Designing an antibody against a Devosia autotransporter domain

The target is an autotransporter domain-containing protein from Devosia sp. Root635, possibly just one domain of it.

Target sequence: MPYVSVATSLVPMAGVTLALKAETGVELADPLDGAAGRTAALDLGATWLLTPDITLSANLAAQQEWGLFDESIGRSVRMATLGARYAVSERFTYGARLSWSRHDDPGASYDKAGLALSLRGDF

The site lies mostly on strands, with a few adjoining loops, and mixes charged and hydrophobic side chains. The binder is an antibody Fv with a heavy chain (HC) and a light chain (LC), each numbered sequentially.

Starting design: VH: QVQLQQSGPELVRPGASVKMSCKASGYTFTSYAMHWVKQRPGQALEWIGMIDPDKGYTTLNQKFRGKATLNVDKSSNTAYMQLSSLTSEDSAVYYCAREEGGFDYWGQGTTLTVSS VL: DIQMTQSPASLSASVGETVTITCRASENVWMLLTWYQQKQGKSPQLLVYNAEFLAEGVPSRFSGSGSGTQFSLKINSLQPEDFGGYFCQHYFRFKYTFGGGTKLEVK

This is the structural model for those sequences.
């Protein structure tokens, strides 16, 4: 399937990383029908080492699909997240992520919000 | 409370057709896509397709084109799936499921047995 | 077509242990990866959507992680009710695909 993608990152200053991923293309949904759809996806991220022990992050992501049939179903998801990680000790890291997403699905559009908490032990 | 109530078990002969139902309650039926999923005994789940219950648009897994037909009746909040030209490979449990973020509510399943 | 490889296919563990189940896609599936639990004879139940967010009512001992091609479901401190089947699912390029499943059994 013909797809075009790009992925790049840069470090504009010490402790800050920016990242971009993007893709667009065409997908055959049914090769016998010649059916096709168009897709696009985007992911923008940033991380910031605020202190040696604290990392902040932000991410924006989107996926969009368009059907090429009169009755094809398109789908769109757009998501934003904010995150923090705190290295409490040499062995333990706490994390938190807050997210919001908008879904435009067949038949419905809805929002989701989420909180994810984590504890990671390295040993 | 969201519920998806499916029609009862079916025993049919090869070559026949069957129509099963999924009645929704506890939410606005036309606001969420309805999906159908197949599971043969001891096997993985297999996505059949989905229908937009407001506009009636469908998307099918290519494997089920010509096999499955999806419809809704908005006045009764009921989704339907018809399977045609049945073979023993169609013997399975069939689920309906609503999508909000993932398939968050599932029906209890309809067992289809295709036997001579 | 995207191939989904779920591992392990079968896993034995004791109550109180921590287990990890993985799902690998043959190509980037971005963010739409979902986890379900299915107990024998029952309908699947949603656990995790968008790779890492718990569904309503799911205990915090469950967590999802991963992106792109590699995803994990972790269950901390297994409880008796956690034994059963687990499936990943993705949506990508107009198709929903389920992984082959993992059966989690009491040791």
């Amino acid at each position: 399937m013909p797809y075009v993608s790009v992925a790049t990152s840069l470090v504009p200053m010490a402790g800050v990383t920016l990242a971009l991923k993007a893709e667009t293309g065409v997908e055959l949904a049914d090769p016998l029908d010649g059916a096709a759809g168009r897709t696009a996806a985007l992911d923008l991220g940033a991380t910031w080492l605020l202190t040696p022990d604290i990392t902040l992050s932000a991410n924006l992501a989107a996926q969009q699909e368009w059907g090429l049939f009169d009755e094809s179903i398109g789908r769109s998801v757009r998501m934003a997240t904010l995150g923090a990680r705190y290295a409490v000790s040499e062995r333990f890291t706490y994390g938190a992520r807050l997210s919001w997403s908008r879904h435009d699905d067949p038949g419905a559009s809805y929002d989701k919000a989420g909180l994810a908490l984590s504890l990671r032990g390295d040993f | 409370q969201v519920q998806l109530q499916q029609s009862g078990p079916e025993l049919v002969r090869p070559g026949a057709s069957v129509k099963m139902s999924c009645k929704a309650s506890g939410y606005t039926f036309t606001s969420y896509a309805m999906h159908w999923v197949k599971q043969r005994p001891g096997q993985a789940l297999e996505w059949i397709g989905m229908i937009d219950p407001d506009k009636g648009y469908t998307t099918l897994n290519q494997k089920f084109r010509g096999k499955a037909t999806l419809n809704v009746d908005k006045s009764s909040n009921t989704a339907y799936m018809q399977l045609s030209s049945l073979t023993s490979e169609d013997s399975a449990v069939y689920y309906c499921a609503r999508e909000e973020g993932g398939f968050d509510y599932w029906g209890q399943g309809t067992t289809l047995t295709v036997s001579s | 077509d995207i191939q989904m490889t779920q591992s392990p296919a079968s896993l034995s563990a004791s109550v109180g242990e921590t287990v990890t189940i993985t799902c690998r896609a043959s190509e980037n599936v971005w963010m739409l990866l979902t986890w379900y639990q299915q107990k024998q004879g029952k309908s699947p139940q949603l656990l995790v959507y968008n790779a890492e967010f718990l569904a309503e009512g799911v205990p915090s001992r469950f967590s999802g992680s991963g992106s792109g091609t590699q995803f994990s479901l972790k269950i901390n401190s297994l409880q008796p009710e956690d034994f059963g089947g687990y499936f990943c699912q993705h949506y990508f390029r107009f198709k929903y695909t389920f992984g082959g499943g993992t059966k989690l059994e009491v040791k």

All structures and binding effects here are computed estimates, untested by experiment. Each round compares a substitution with the parent sequence, the best design so far. Residues marked HC or LC are the antibody's, and unmarked ones are the target's.

1. HC Glu100, in CDR-H3, rests against Tyr110. What does HC Glu100Tyr do? The predicted effect is positive, and the substitution joins the parent sequence. The tyrosine still meets Tyr110 and adds a hydrogen bond to the Asp111 backbone, so a ring with a polar tip probably suits this strand.

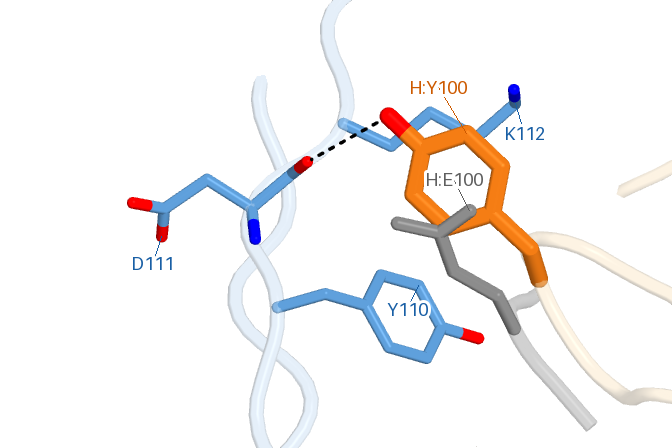
HC Glu100Tyr near Tyr110, Asp111 and Lys112, with the old side chain gray, the new one orange and target residues blue. In every panel, a dashed line is a polar contact in that particular model; the text follows the consensus of the predictions, so the two can differ.

2. Nearby, HC Gly102 makes no lasting contact with the target. Does HC Gly102Ser matter? It has a positive predicted effect and is carried forward. The serine only grazes Lys112, but HC Tyr100 gains a backbone hydrogen bond to that lysine, suggesting that serine helps position the loop.

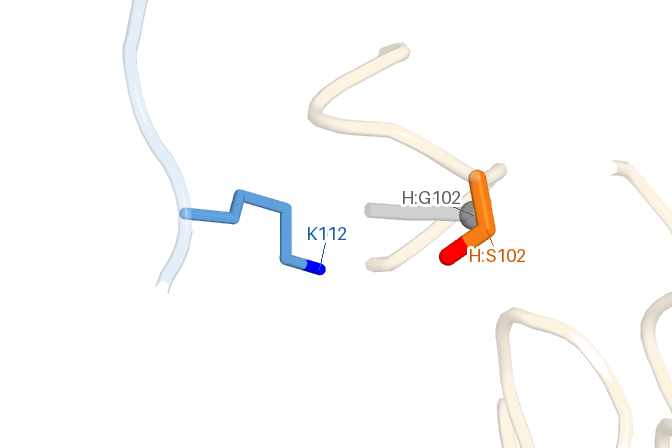
HC Gly102Ser beside Lys112.

3. HC Tyr100 now lies against Tyr110 and Lys112, with hydrogen bonds to Asp111 and Lys112. How does HC Tyr100Ala fare? The predicted effect is strongly negative. Alanine touches Tyr110 and bonds to it through the backbone, but loses Asp111 and Lys112. A methyl group is probably too small to span this patch.

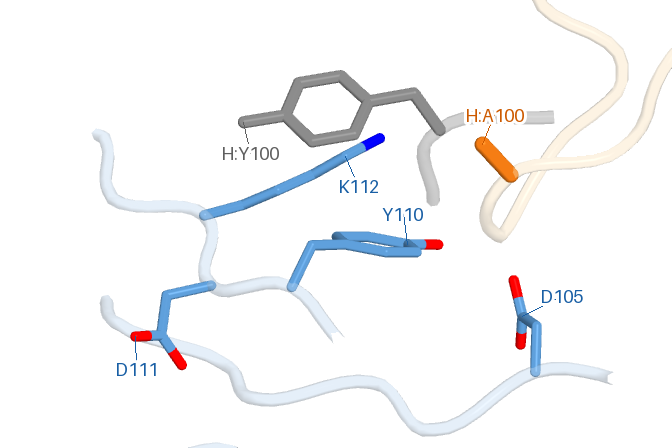
HC Tyr100Ala with Asp105, Tyr110, Asp111 and Lys112.

4. In CDR-L1, LC Trp30 covers Lys21, Ala22, Glu23, Ala41, Leu42 and Asp43. What follows from LC Trp30Leu? Here the predicted effect is negative. Leucine reaches only Asp43 and Ala61, and LC Arg93 loses its backbone hydrogen bond to Glu65. The broad indole seems to offer coverage that leucine cannot.

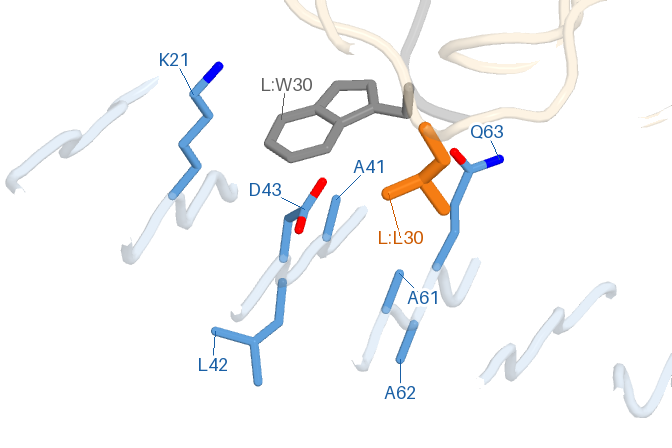
LC Trp30Leu among Lys21, Ala41, Leu42, Asp43 and Ala61.

5. With LC Trp30 on that same patch, what about LC Trp30Tyr? This also gives a negative predicted effect. Tyrosine retains Lys21, Glu23, Ala41 and Asp43 but misses Ala22 and Leu42, and the same LC Arg93 bond disappears. Ring size probably matters as well as aromatic character.

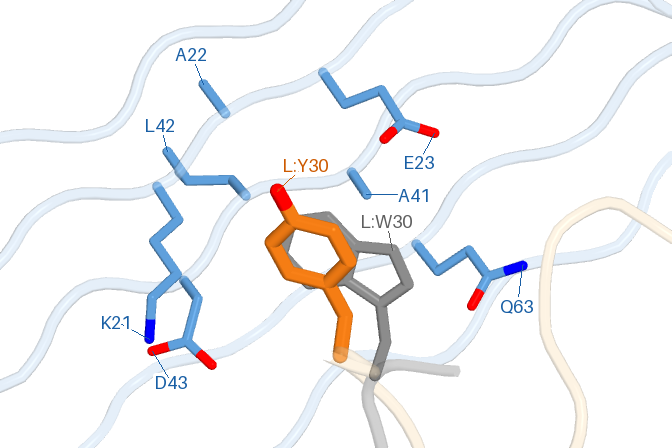
LC Trp30Tyr among Lys21, Ala22, Glu23, Ala41, Leu42 and Asp43.

6. LC Tyr96, in CDR-L3, forms a hydrogen bond with Arg75. Where does LC Tyr96Arg lead? The predicted effect is negative. The new arginine puts a positive charge beside Arg75, the antibody shifts on the target, and HC Asp52 loses its contacts with Pro106 and Gly107. Repulsion probably compounds the loss of the hydrogen bond.

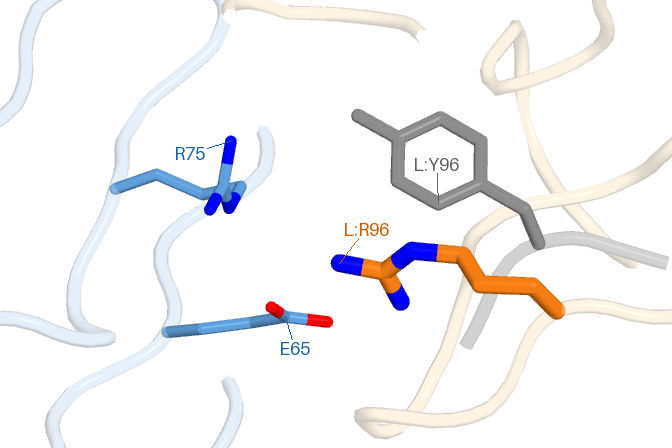
LC Tyr96Arg near Glu65 and Arg75.

7. Back at HC Tyr100, which spans Tyr110 to Lys112, what does HC Tyr100Val bring? Its predicted effect is strongly negative. Valine touches only Tyr110, and HC Asp52 again lets go of its loop. Like alanine, this hydrophobic side chain appears to lack the reach.

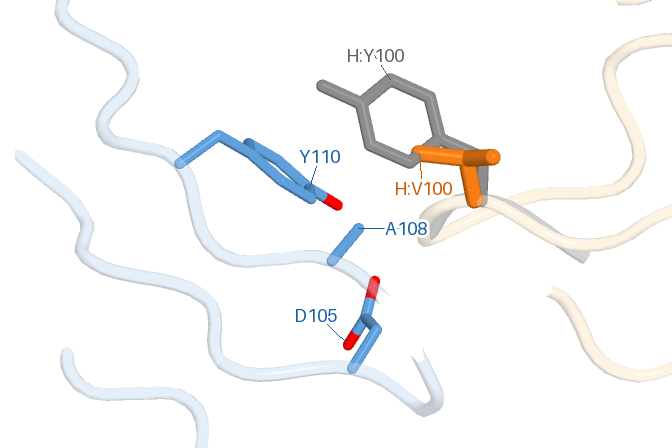
HC Tyr100Val with Asp105, Ala108 and Tyr110, the old binder laid onto the new pose.

8. LC Glu52, in CDR-L2, sits against Arg97 and forms a salt bridge with it. How does LC Glu52Gln compare? The predicted effect comes out negative. Glutamine touches Arg97 and Ala116 and hydrogen-bonds to the arginine, but the salt bridge is gone, as is the HC Tyr100 bond to Asp111. The shapes are similar, so the charge is probably what counts.

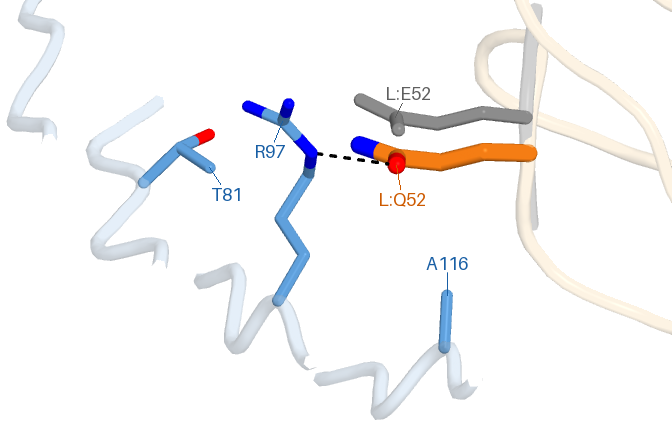
LC Glu52Gln with Thr81, Arg97 and Ala116.

9. Next door, LC Phe53 lies across Arg97, Ser99, Gly114, Leu115 and Ala116. What happens with LC Phe53Ile? A strongly negative effect is predicted. Isoleucine keeps only Gly114. Glycine and alanine leave a shallow surface on a strand, which a flat ring likely covers better than a branched chain.

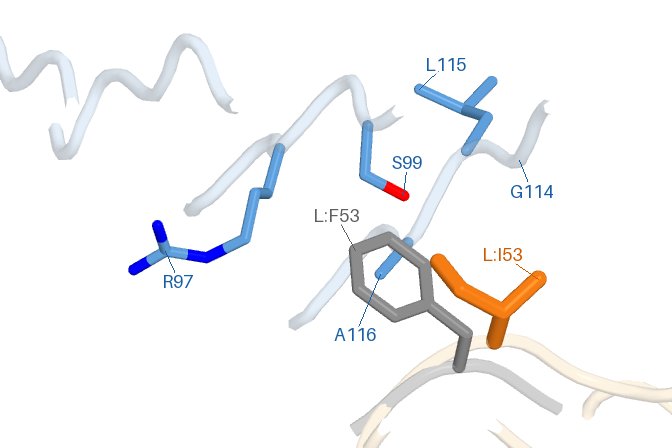
LC Phe53Ile with Arg97, Ser99, Gly114, Leu115 and Ala116.

10. HC Tyr100 meets Tyr110 and Lys112 and bonds to the Asp111 backbone. What if HC Tyr100Phe removes its hydroxyl? The predicted effect is negative, though milder than with alanine or valine. Phenylalanine keeps the packing and the backbone bond to Lys112 but loses the bond to Asp111. Ring and hydroxyl both appear to contribute.

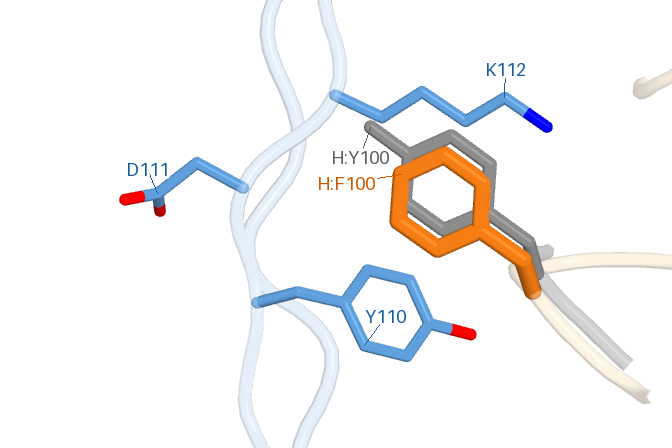
HC Tyr100Phe with Tyr110, Asp111 and Lys112.

11. On the same Tyr110 to Lys112 stretch, how does HC Tyr100Trp perform? It has a strongly negative predicted effect. Tryptophan makes the same contacts as phenylalanine and also misses Asp111, so contacts alone do not explain the larger drop. The bulkier ring may fit less comfortably.

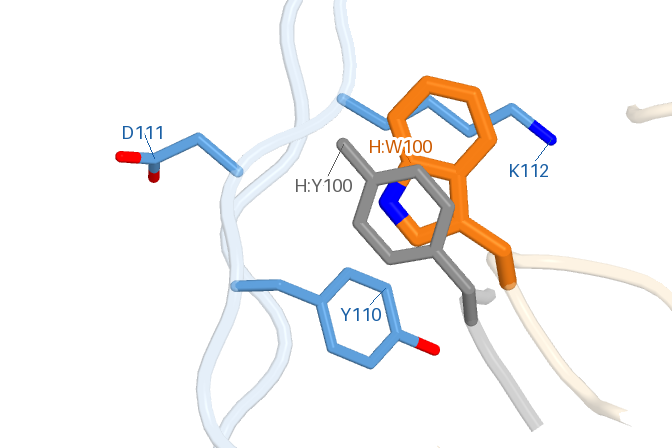
HC Tyr100Trp with Tyr110, Asp111 and Lys112.

12. LC Phe53 covers Arg97, Ser99 and Gly114 to Ala116. What does LC Phe53Trp make of that surface? The predicted effect is strongly negative. Tryptophan picks up Met79 but gives up Arg97 and Ala116, while HC Asp52 and HC Tyr100 lose their bonds to Gly107 and Asp111. Together with isoleucine, this suggests a spot matched to phenylalanine's size and shape.

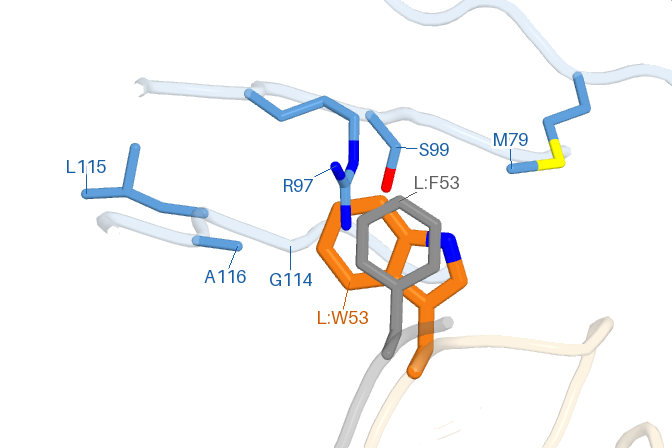
LC Phe53Trp with Met79, Arg97, Ser99, Gly114, Leu115 and Ala116.

13. HC Asp52, in CDR-H2, touches Pro106 and Gly107 and bonds to the Gly107 backbone. What comes of HC Asp52Ser? The predicted effect is positive, and serine enters the parent sequence. It touches Pro106 and bonds to its backbone, and HC Tyr57 now reaches that proline too. A small, neutral side chain may sit more easily by this loop, close to the acidic Asp105.

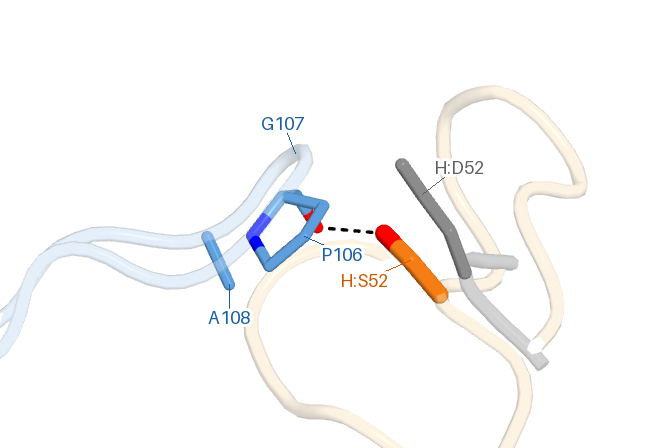
HC Asp52Ser beside Pro106, Gly107 and Ala108.

14. LC Tyr96 still has its hydrogen bond to Arg75. What is the result of LC Tyr96Ile? The predicted effect is negative, and isoleucine makes no persistent contact with the target. Since an uncharged replacement also costs something, the tyrosine's bond probably has value of its own.

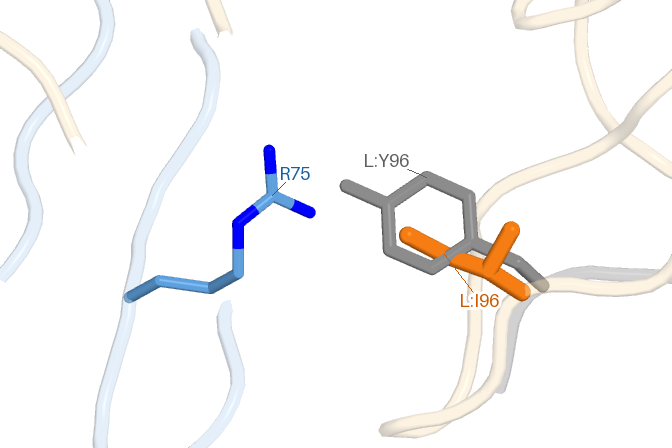
LC Tyr96Ile near Arg75.

15. LC Tyr91, in CDR-L3, contacts Glu65 and Arg75 and hydrogen-bonds to Glu65. How does LC Tyr91His turn out? With a positive predicted effect, it becomes part of the parent sequence. Histidine merely brushes Gln63, so its own contacts do not explain the gain. Elsewhere, HC Ser52 trades its bond to Pro106 for one to Asp105, and HC Lys55 meets Pro106. The smaller ring may let the interface settle differently.

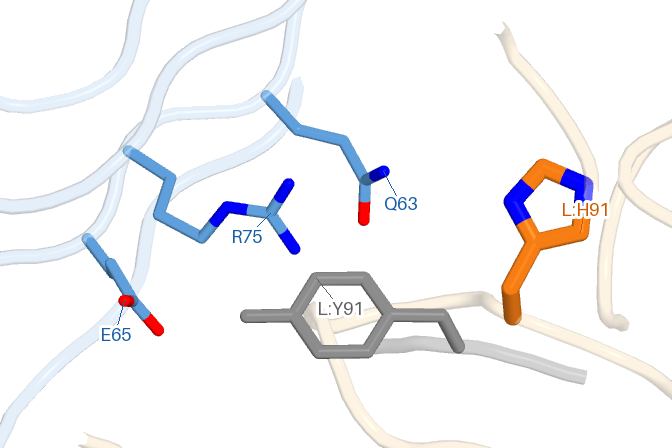
LC Tyr91His with Gln63, Glu65 and Arg75.

16. HC Tyr32, in CDR-H1, leans on Tyr110. What does HC Tyr32Phe change? The predicted effect is essentially neutral, and the parent sequence keeps its tyrosine. Phenylalanine makes the same contact, so the hydroxyl seems to add little here.

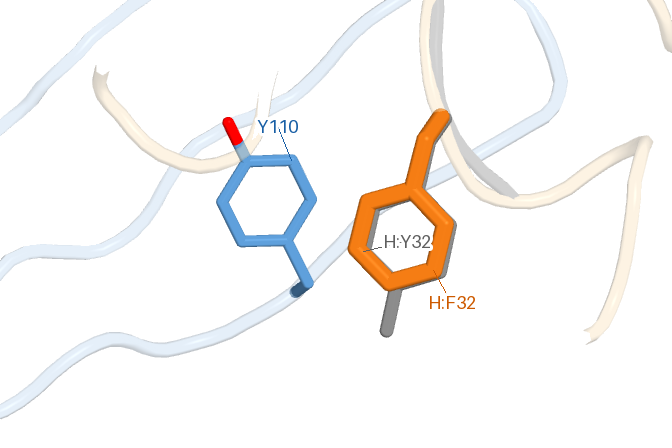
HC Tyr32Phe beside Tyr110.

The best design combines HC Glu100Tyr, HC Gly102Ser, HC Asp52Ser and LC Tyr91His. Its predicted binding is far better than that of the starting design, and its interface is modeled with confidence.

Final design: VH: QVQLQQSGPELVRPGASVKMSCKASGYTFTSYAMHWVKQRPGQALEWIGMISPDKGYTTLNQKFRGKATLNVDKSSNTAYMQLSSLTSEDSAVYYCAREYGSFDYWGQGTTLTVSS VL: DIQMTQSPASLSASVGETVTITCRASENVWMLLTWYQQKQGKSPQLLVYNAEFLAEGVPSRFSGSGSGTQFSLKINSLQPEDFGGYFCQHHFRFKYTFGGGTKLEVK

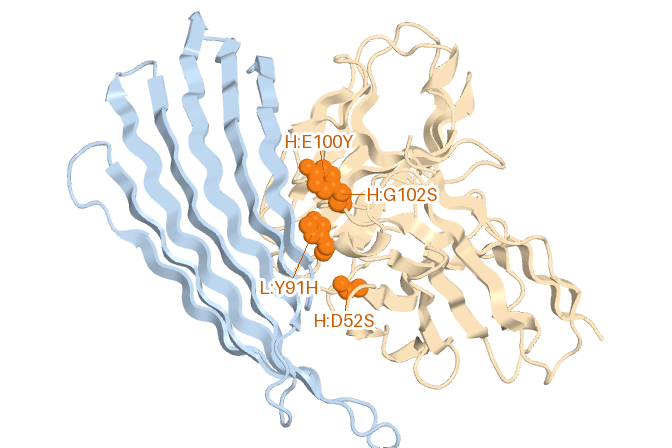
The final complex, with the target pale blue, the binder pale orange and side chains that differ from the start as orange spheres.

What does this target want from a binder? The predictions favor aromatic side chains matched to each patch of strand: tyrosine at HC 100 along Tyr110 to Lys112, phenylalanine at LC 53 over Gly114 to Ala116, and tryptophan at LC 30 across Lys21 and Ala41 to Asp43. At HC 32, tyrosine and phenylalanine serve about equally.

The target's arginines are best met by a negative charge at LC 52 for Arg97 and a hydrogen-bonding tyrosine at LC 96 for Arg75. The final model also has salt bridges from HC Glu99 to Arg75 and from LC Arg93 to Glu23, and extensive packing by LC Phe94, though none of these positions is varied. Serine is favored at HC 52 beside the Pro106 loop, while serine at HC 102 and histidine at LC 91 seem to help indirectly.

The predictions argue against aliphatic replacements for the key rings, tryptophan at HC 100 or LC 53, neutralizing LC Glu52, and placing a positive charge beside Arg75.